# Substitutions in a nanobody modelled against FliT

The nanobody covered a helical surface of the flagellar protein FliT from Desulfitobacterium, where a patch of phenylalanines and leucines lay among charged and polar side chains. Nothing here was measured: the structures and the effects on binding were all computed.

Target sequence, possibly one domain of the protein: MTEKTPESLWQDYLFLTKEMLKFLDKKDMELFHDLMSQRERMQTLIEETPDQGFRSSPEGRKLLTEIQGEDQILMSHFQATHSKAKHHHQVAEAYSGGNQRPVNHRNWVR

Starting nanobody: QVQLVESGGGSVQAGGSLRLSCAASGNIDGIKTIGWFRQGPGKEREGVASISTRLDRTYYTDSVKGRFTISQDNAKNTIYLQMNSLKPEDTAMYFCAGRELYLLGAMSPSRYAYWGRGTQVTVSS

Numbering runs sequentially along each chain, without an antibody scheme. At the start, the binder's L55 (CDR2) and Y102 and L103 (CDR3) covered the hydrophobic patch. Around them, its K32 (CDR1), R54, R57 and R111 formed salt bridges with the target's D34, D28, E19 and D12, respectively. Each mutant was made from, and compared with, the best design so far, called the incumbent.

## 1. R54V/L103I

With R54V/L103I, predicted engagement with the target faded. Valine at 54 still touched the target's L31 but could not keep the salt bridge to D28. Isoleucine at 103 met the same target residues as leucine had: D12, F15 and L16. The lost charge pair was the more obvious suspect, though neither substitution was tested alone.

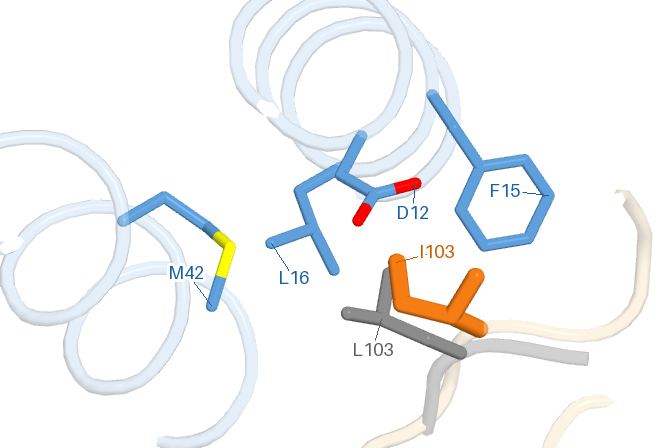
L103I beside the target's D12, F15, L16 and M42, with the old side chain gray, the new one orange and target residues blue. The close-ups each come from a single predicted structure, whose polar contacts are dashed; the discussion ignores those that don't recur across predictions.

## 2. L55N/L103W

The short version for L55N/L103W: much worse predicted binding. The mutant could not be placed reliably on the target. L55 had nestled among the target's F15, E19, F23, L31 and L35, a largely greasy site ill suited to asparagine, and tryptophan may have been too bulky at 103.

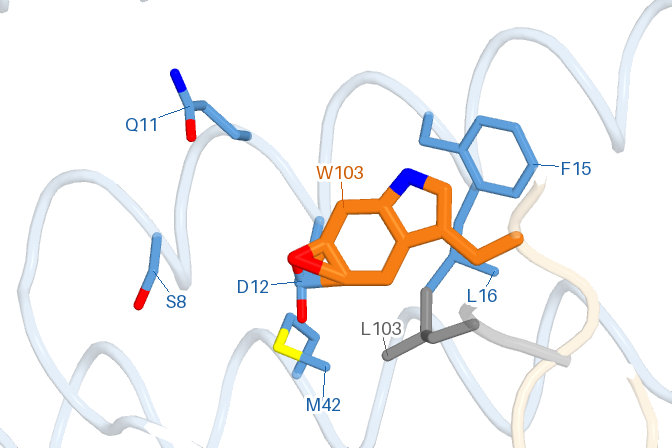
L103W with the target's D12, F15, L16 and M42.

## 3. Y102K/S108Y

Y102K/S108Y was predicted to be a far worse binder than the incumbent, and its position was uncertain. Y102 had lain against the target's L31, D34, L35 and Q38 and hydrogen-bonded to D34. Lysine could offer a charge but no broad ring face. S108 had only grazed the target's T2, though a tyrosine there might have caused trouble of its own.

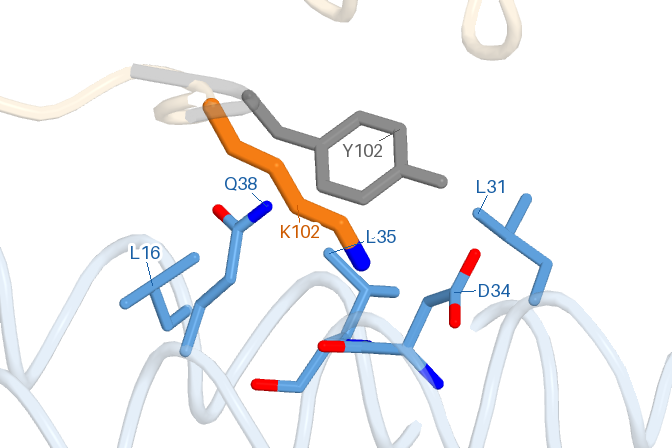
Y102K with the target's L31, D34, L35 and Q38.

## 4. L55V/R57K

Modelled engagement fell sharply with L55V/R57K. Both substitutions look conservative, yet no dependable binding mode emerged. Valine may have been too short to reach into the site that L55 filled, while lysine may not have reproduced the geometry of R57's salt bridge to the target's E19.

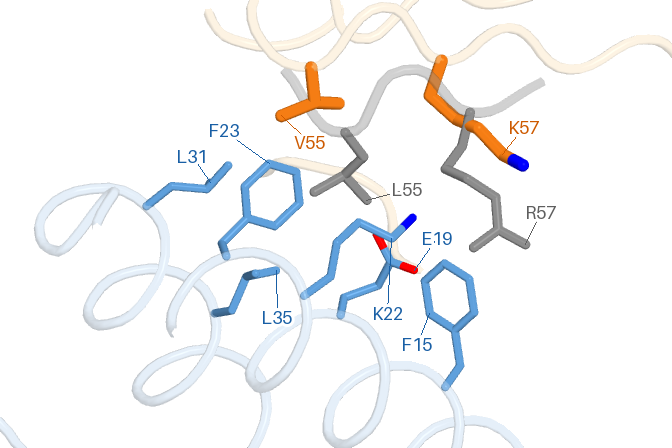
L55V and R57K among the target's F15, E19, K22, F23, L31 and L35.

## 5. L55F/L103G

For L55F/L103G, the prediction was much weaker binding. The model found no convincing placement. Phenylalanine kept position 55 hydrophobic but changed its shape, and glycine removed the side chain that had covered the target's D12, F15 and L16. Either could have been responsible.

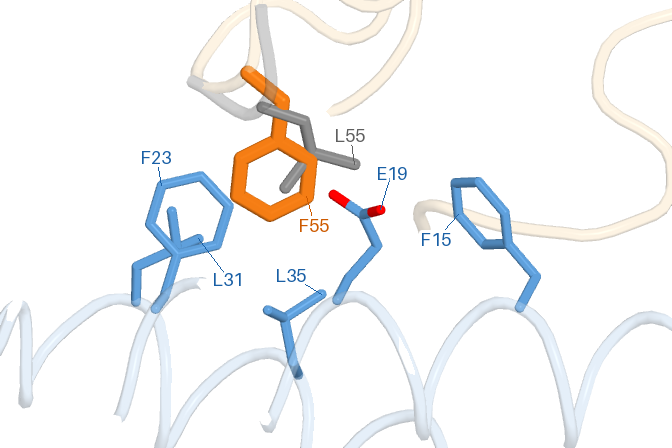
L55F with the target's F15, E19, F23, L31 and L35.

## 6. E100D/Y102R

E100D/Y102R came out as a worse predicted binder than the incumbent. The binder shifted, and both new residues made salt bridges, D100 with the target's R41 and R102 with its D34. However, position 102 lost its contacts with the target's L31 and L35, and the binder's R57 and R111 parted from E19 and D12. The new charge pairs apparently did not repay those losses.

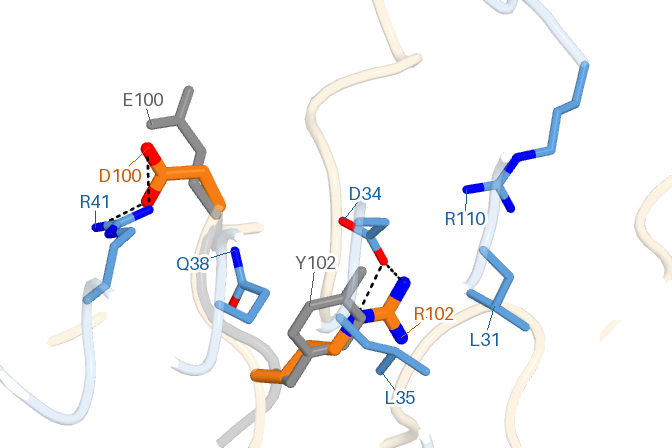
Y102R and E100D with the target's L31, D34, L35, Q38 and R41.

## 7. L55W/Y102F

L55W/Y102F weakened predicted engagement a great deal, and left no trustworthy model of the complex. Tryptophan may have overfilled the site at 55, while phenylalanine at 102 lacked the hydroxyl available to bond with the target's D34. Smaller, larger and polar replacements for L55 had now all fared badly, though always alongside another substitution.

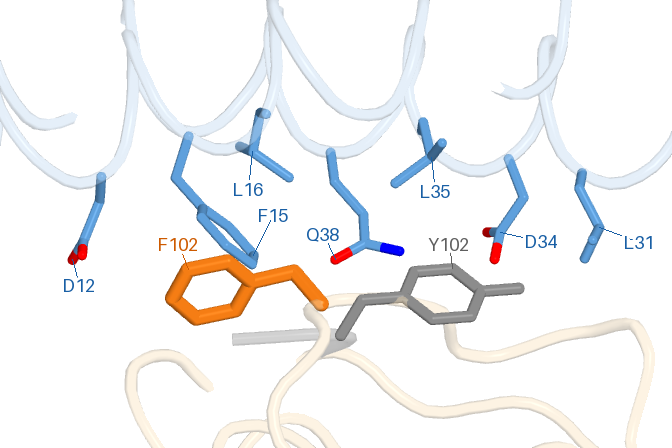
Y102F with the target's L16, L31, D34, L35 and Q38.

## 8. G105F/S108G

In short, G105F/S108G was predicted to improve binding, and it became the incumbent. G105 had made no consistent contact, whereas F105 lay against the target's F15, as the neighbouring binder residue L104 now did too. Position 108 lost its faint touch on the target's T2, and the binder's R111 lost its salt bridge to D12. Fuller coverage of F15 may have helped, but so might a loop reshaped by moving its glycine.

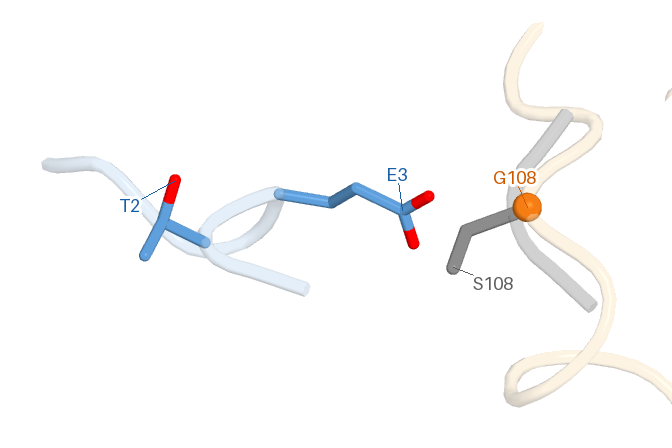
S108G near the target's T2 and E3.

## 9. R57S

R57S was predicted to bind far worse than the incumbent. Serine touched the target's F15 but gave up the salt bridge to E19. The binder also lost K32's salt bridge to D34 and L55's backbone hydrogen bond to K22. This lone substitution suggested that arginine helped hold the wider interface in place, despite lying near the like charge of the target's K22.

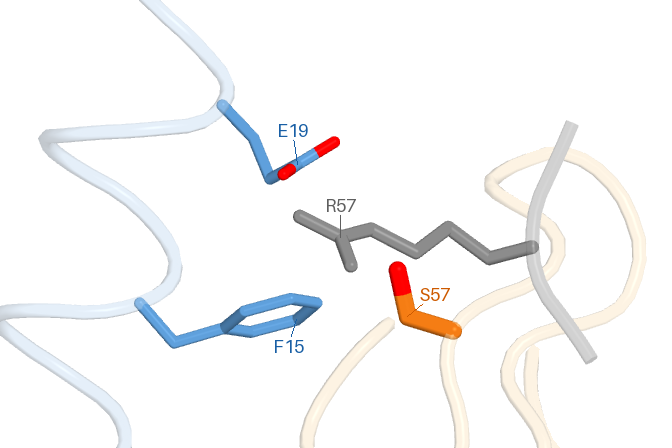
R57S with the target's F15 and E19.

## 10. R54W/Y102V

Computed engagement dropped steeply with R54W/Y102V, and the binder's placement became unreliable. Tryptophan could not replace R54's charge pairing with the target's D28. Valine had neither the reach nor the hydroxyl with which Y102 had spanned the target's L31, D34, L35 and Q38. The blame could not be divided between them.

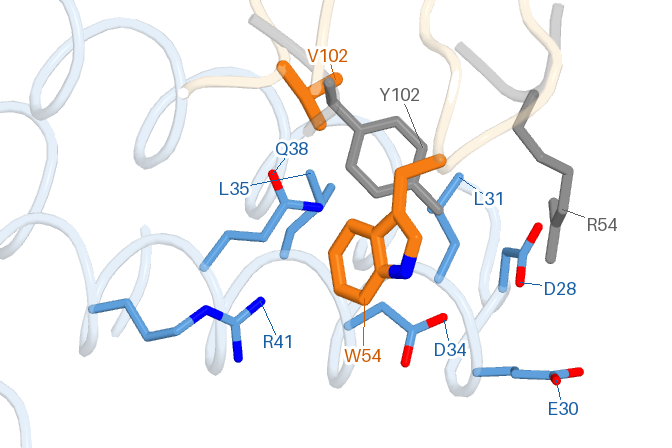
Y102V and R54W with the target's D28, L31, D34, L35 and Q38.

## 11. S52L/A106S

The verdict on S52L/A106S was better predicted binding, and it took over as incumbent. Neither position had held a steady contact before. Now L52 leaned on the target's F15, while S106 hydrogen-bonded to its S8 and D12 and to the backbone of S8 and L9. Each suited its surroundings, leucine beside an aromatic ring and a small hydroxyl among polar groups, so either or both may have helped.

The binder also shifted. Its R54 traded the target's D28 for D34, K32 gained Q38 and R57 gained F15, while L55 lost its backbone bond to K22.

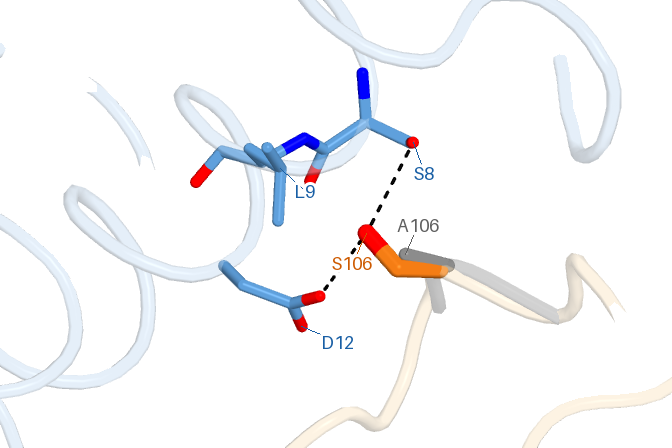
A106S with the target's S8, L9 and D12.

## 12. L55E/Y59T

L55E/Y59T was modelled as a far poorer binder than the incumbent. Glutamate at 55 abandoned the target's F15, L31 and L35. It found a salt bridge with K22, but at the price of sitting near the negative E19, and the binder moved. Position 59 made no steady contact as either tyrosine or threonine, which pointed toward the lost leucine without proving it responsible.

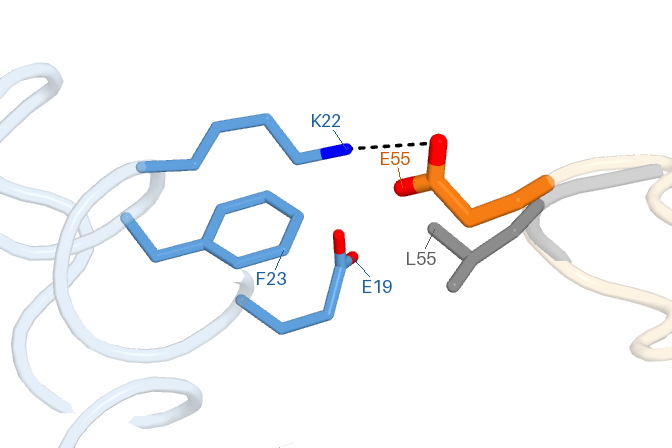
L55E with the target's E19, K22 and F23.

## 13. L104Q

With L104Q, expected engagement fell away badly, and the complex could no longer be modelled with assurance. L104 had rested on the target's F15 while its backbone bonded to D12. Glutamine has the same backbone groups, so the likely problem was a polar amide where a hydrophobic side chain had covered F15 and perhaps steadied the loop.

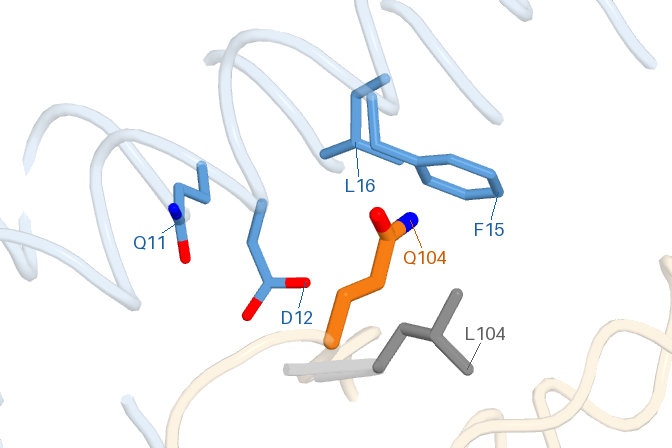
L104Q with the target's Q11, D12, F15 and L16.

## 14. R111L

Put briefly, R111L was predicted to bind better, and it became the new incumbent. R111, no longer paired with the target's D12, had been lying against its L9. Leucine contacted the target's L45 instead. The gain plausibly came from replacing an unpartnered charge with a side chain suited to these nonpolar neighbours.

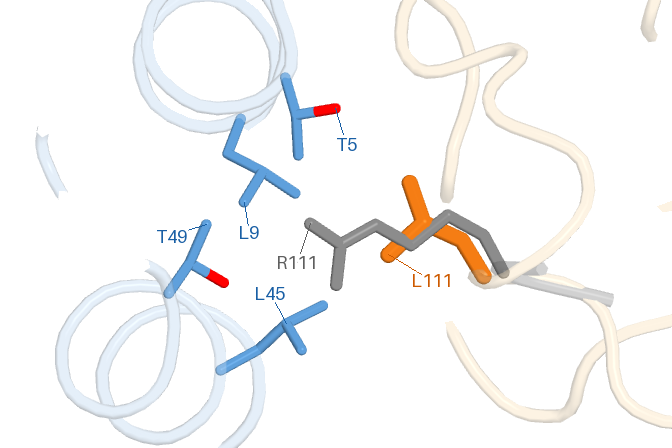
R111L with the target's T5, L9, L45 and T49.

## 15. K32R/Y102T

K32R/Y102T was a far worse binder than the incumbent in the predictions. Arginine at 32 lost the lysine's salt bridge to the target's D34 and ended up near the positive R41. Threonine at 102 still hydrogen-bonded to D34 and touched L35, but no longer lay against L16 or Q38. The binder shifted, and its R54 left the target's L31. Charge repulsion and the missing ring may both have contributed.

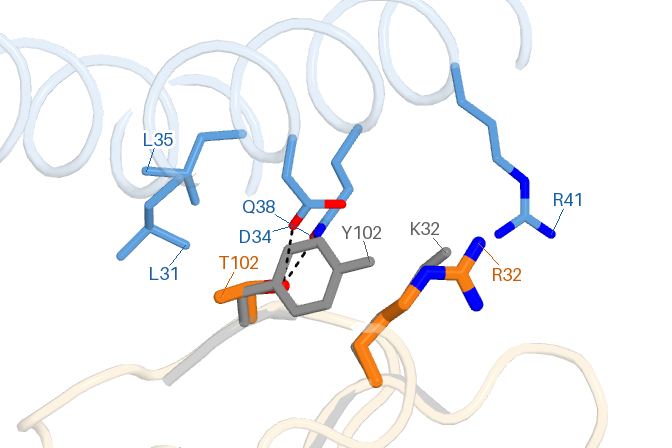
Y102T and K32R with the target's L31, D34, L35, Q38 and R41.

## 16. F105K

With F105K, modelled engagement held about steady, and the incumbent was retained. Lysine kept the contact with the target's Q11 and the backbone hydrogen bond to D12, but no longer reached F15. The binder's R99 also came near the like-charged R41 of the target. The ring at 105 thus seemed dispensable by this stage, perhaps because other binder residues already covered F15.

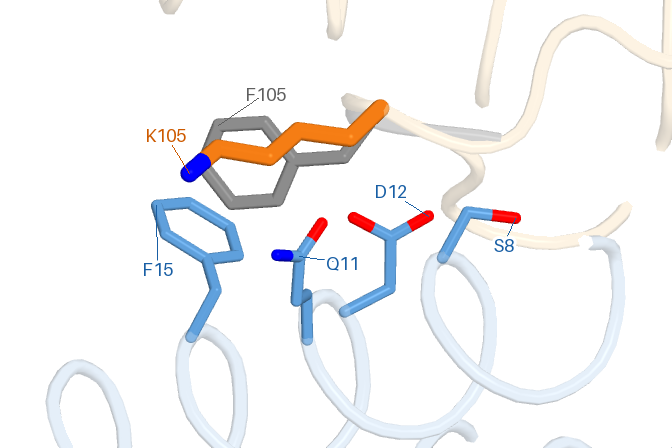
F105K with the target's S8, Q11, D12 and F15.

## What this target wants from a binder

The best design carried S52L/G105F/A106S/S108G/R111L. Its interface was modelled with confidence, and its predicted binding was far better than that of the starting nanobody.

Final sequence: QVQLVESGGGSVQAGGSLRLSCAASGNIDGIKTIGWFRQGPGKEREGVASILTRLDRTYYTDSVKGRFTISQDNAKNTIYLQMNSLKPEDTAMYFCAGRELYLLFSMGPSLYAYWGRGTQVTVSS

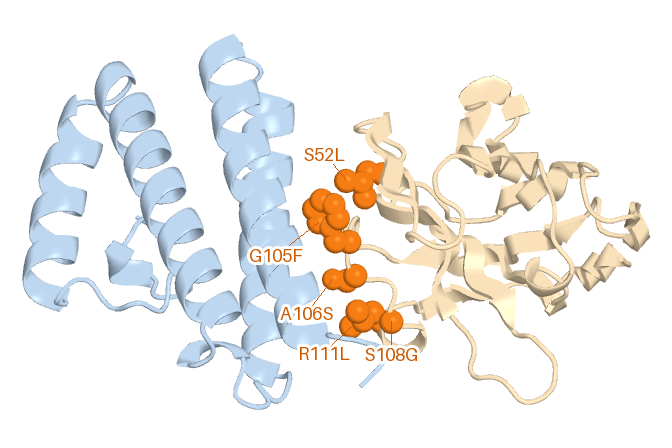
The whole final complex, with the target pale blue, the binder pale orange and the side chains that differ from the start as orange spheres.

The predictions favored hydrophobic cover for the target's F15 and nearby leucines. The binder's L52, L55, L104 and F105 gathered around F15, while Y102 spanned L16, L35 and Q38 and hydrogen-bonded to D34. The case for leucine at 104 rested on a single substitution, whereas lysine served about as well as phenylalanine at 105. Every mutant that replaced L55 or Y102 did worse, although each carried a second change.

Around that core, the models favored positive side chains facing the target's acids: R57 against E19, K32 against D34, and R54 against E30 and D34. Of these, only R57 was tested alone. CDR3 supplied backbone hydrogen bonds, from positions 104 to 106 to the target's D12 and from 100 and 102 to its Q38. A small hydroxyl at 106 fitted beside the target's S8, and leucine was preferred to an unpaired arginine at 111, beside L45.

The predictions argued against putting polar residues at 55 or 104, resizing L55, replacing the tyrosine at 102 or cutting R57 back to serine. Above all, they discouraged giving up contact with the hydrophobic patch in exchange for a new salt bridge.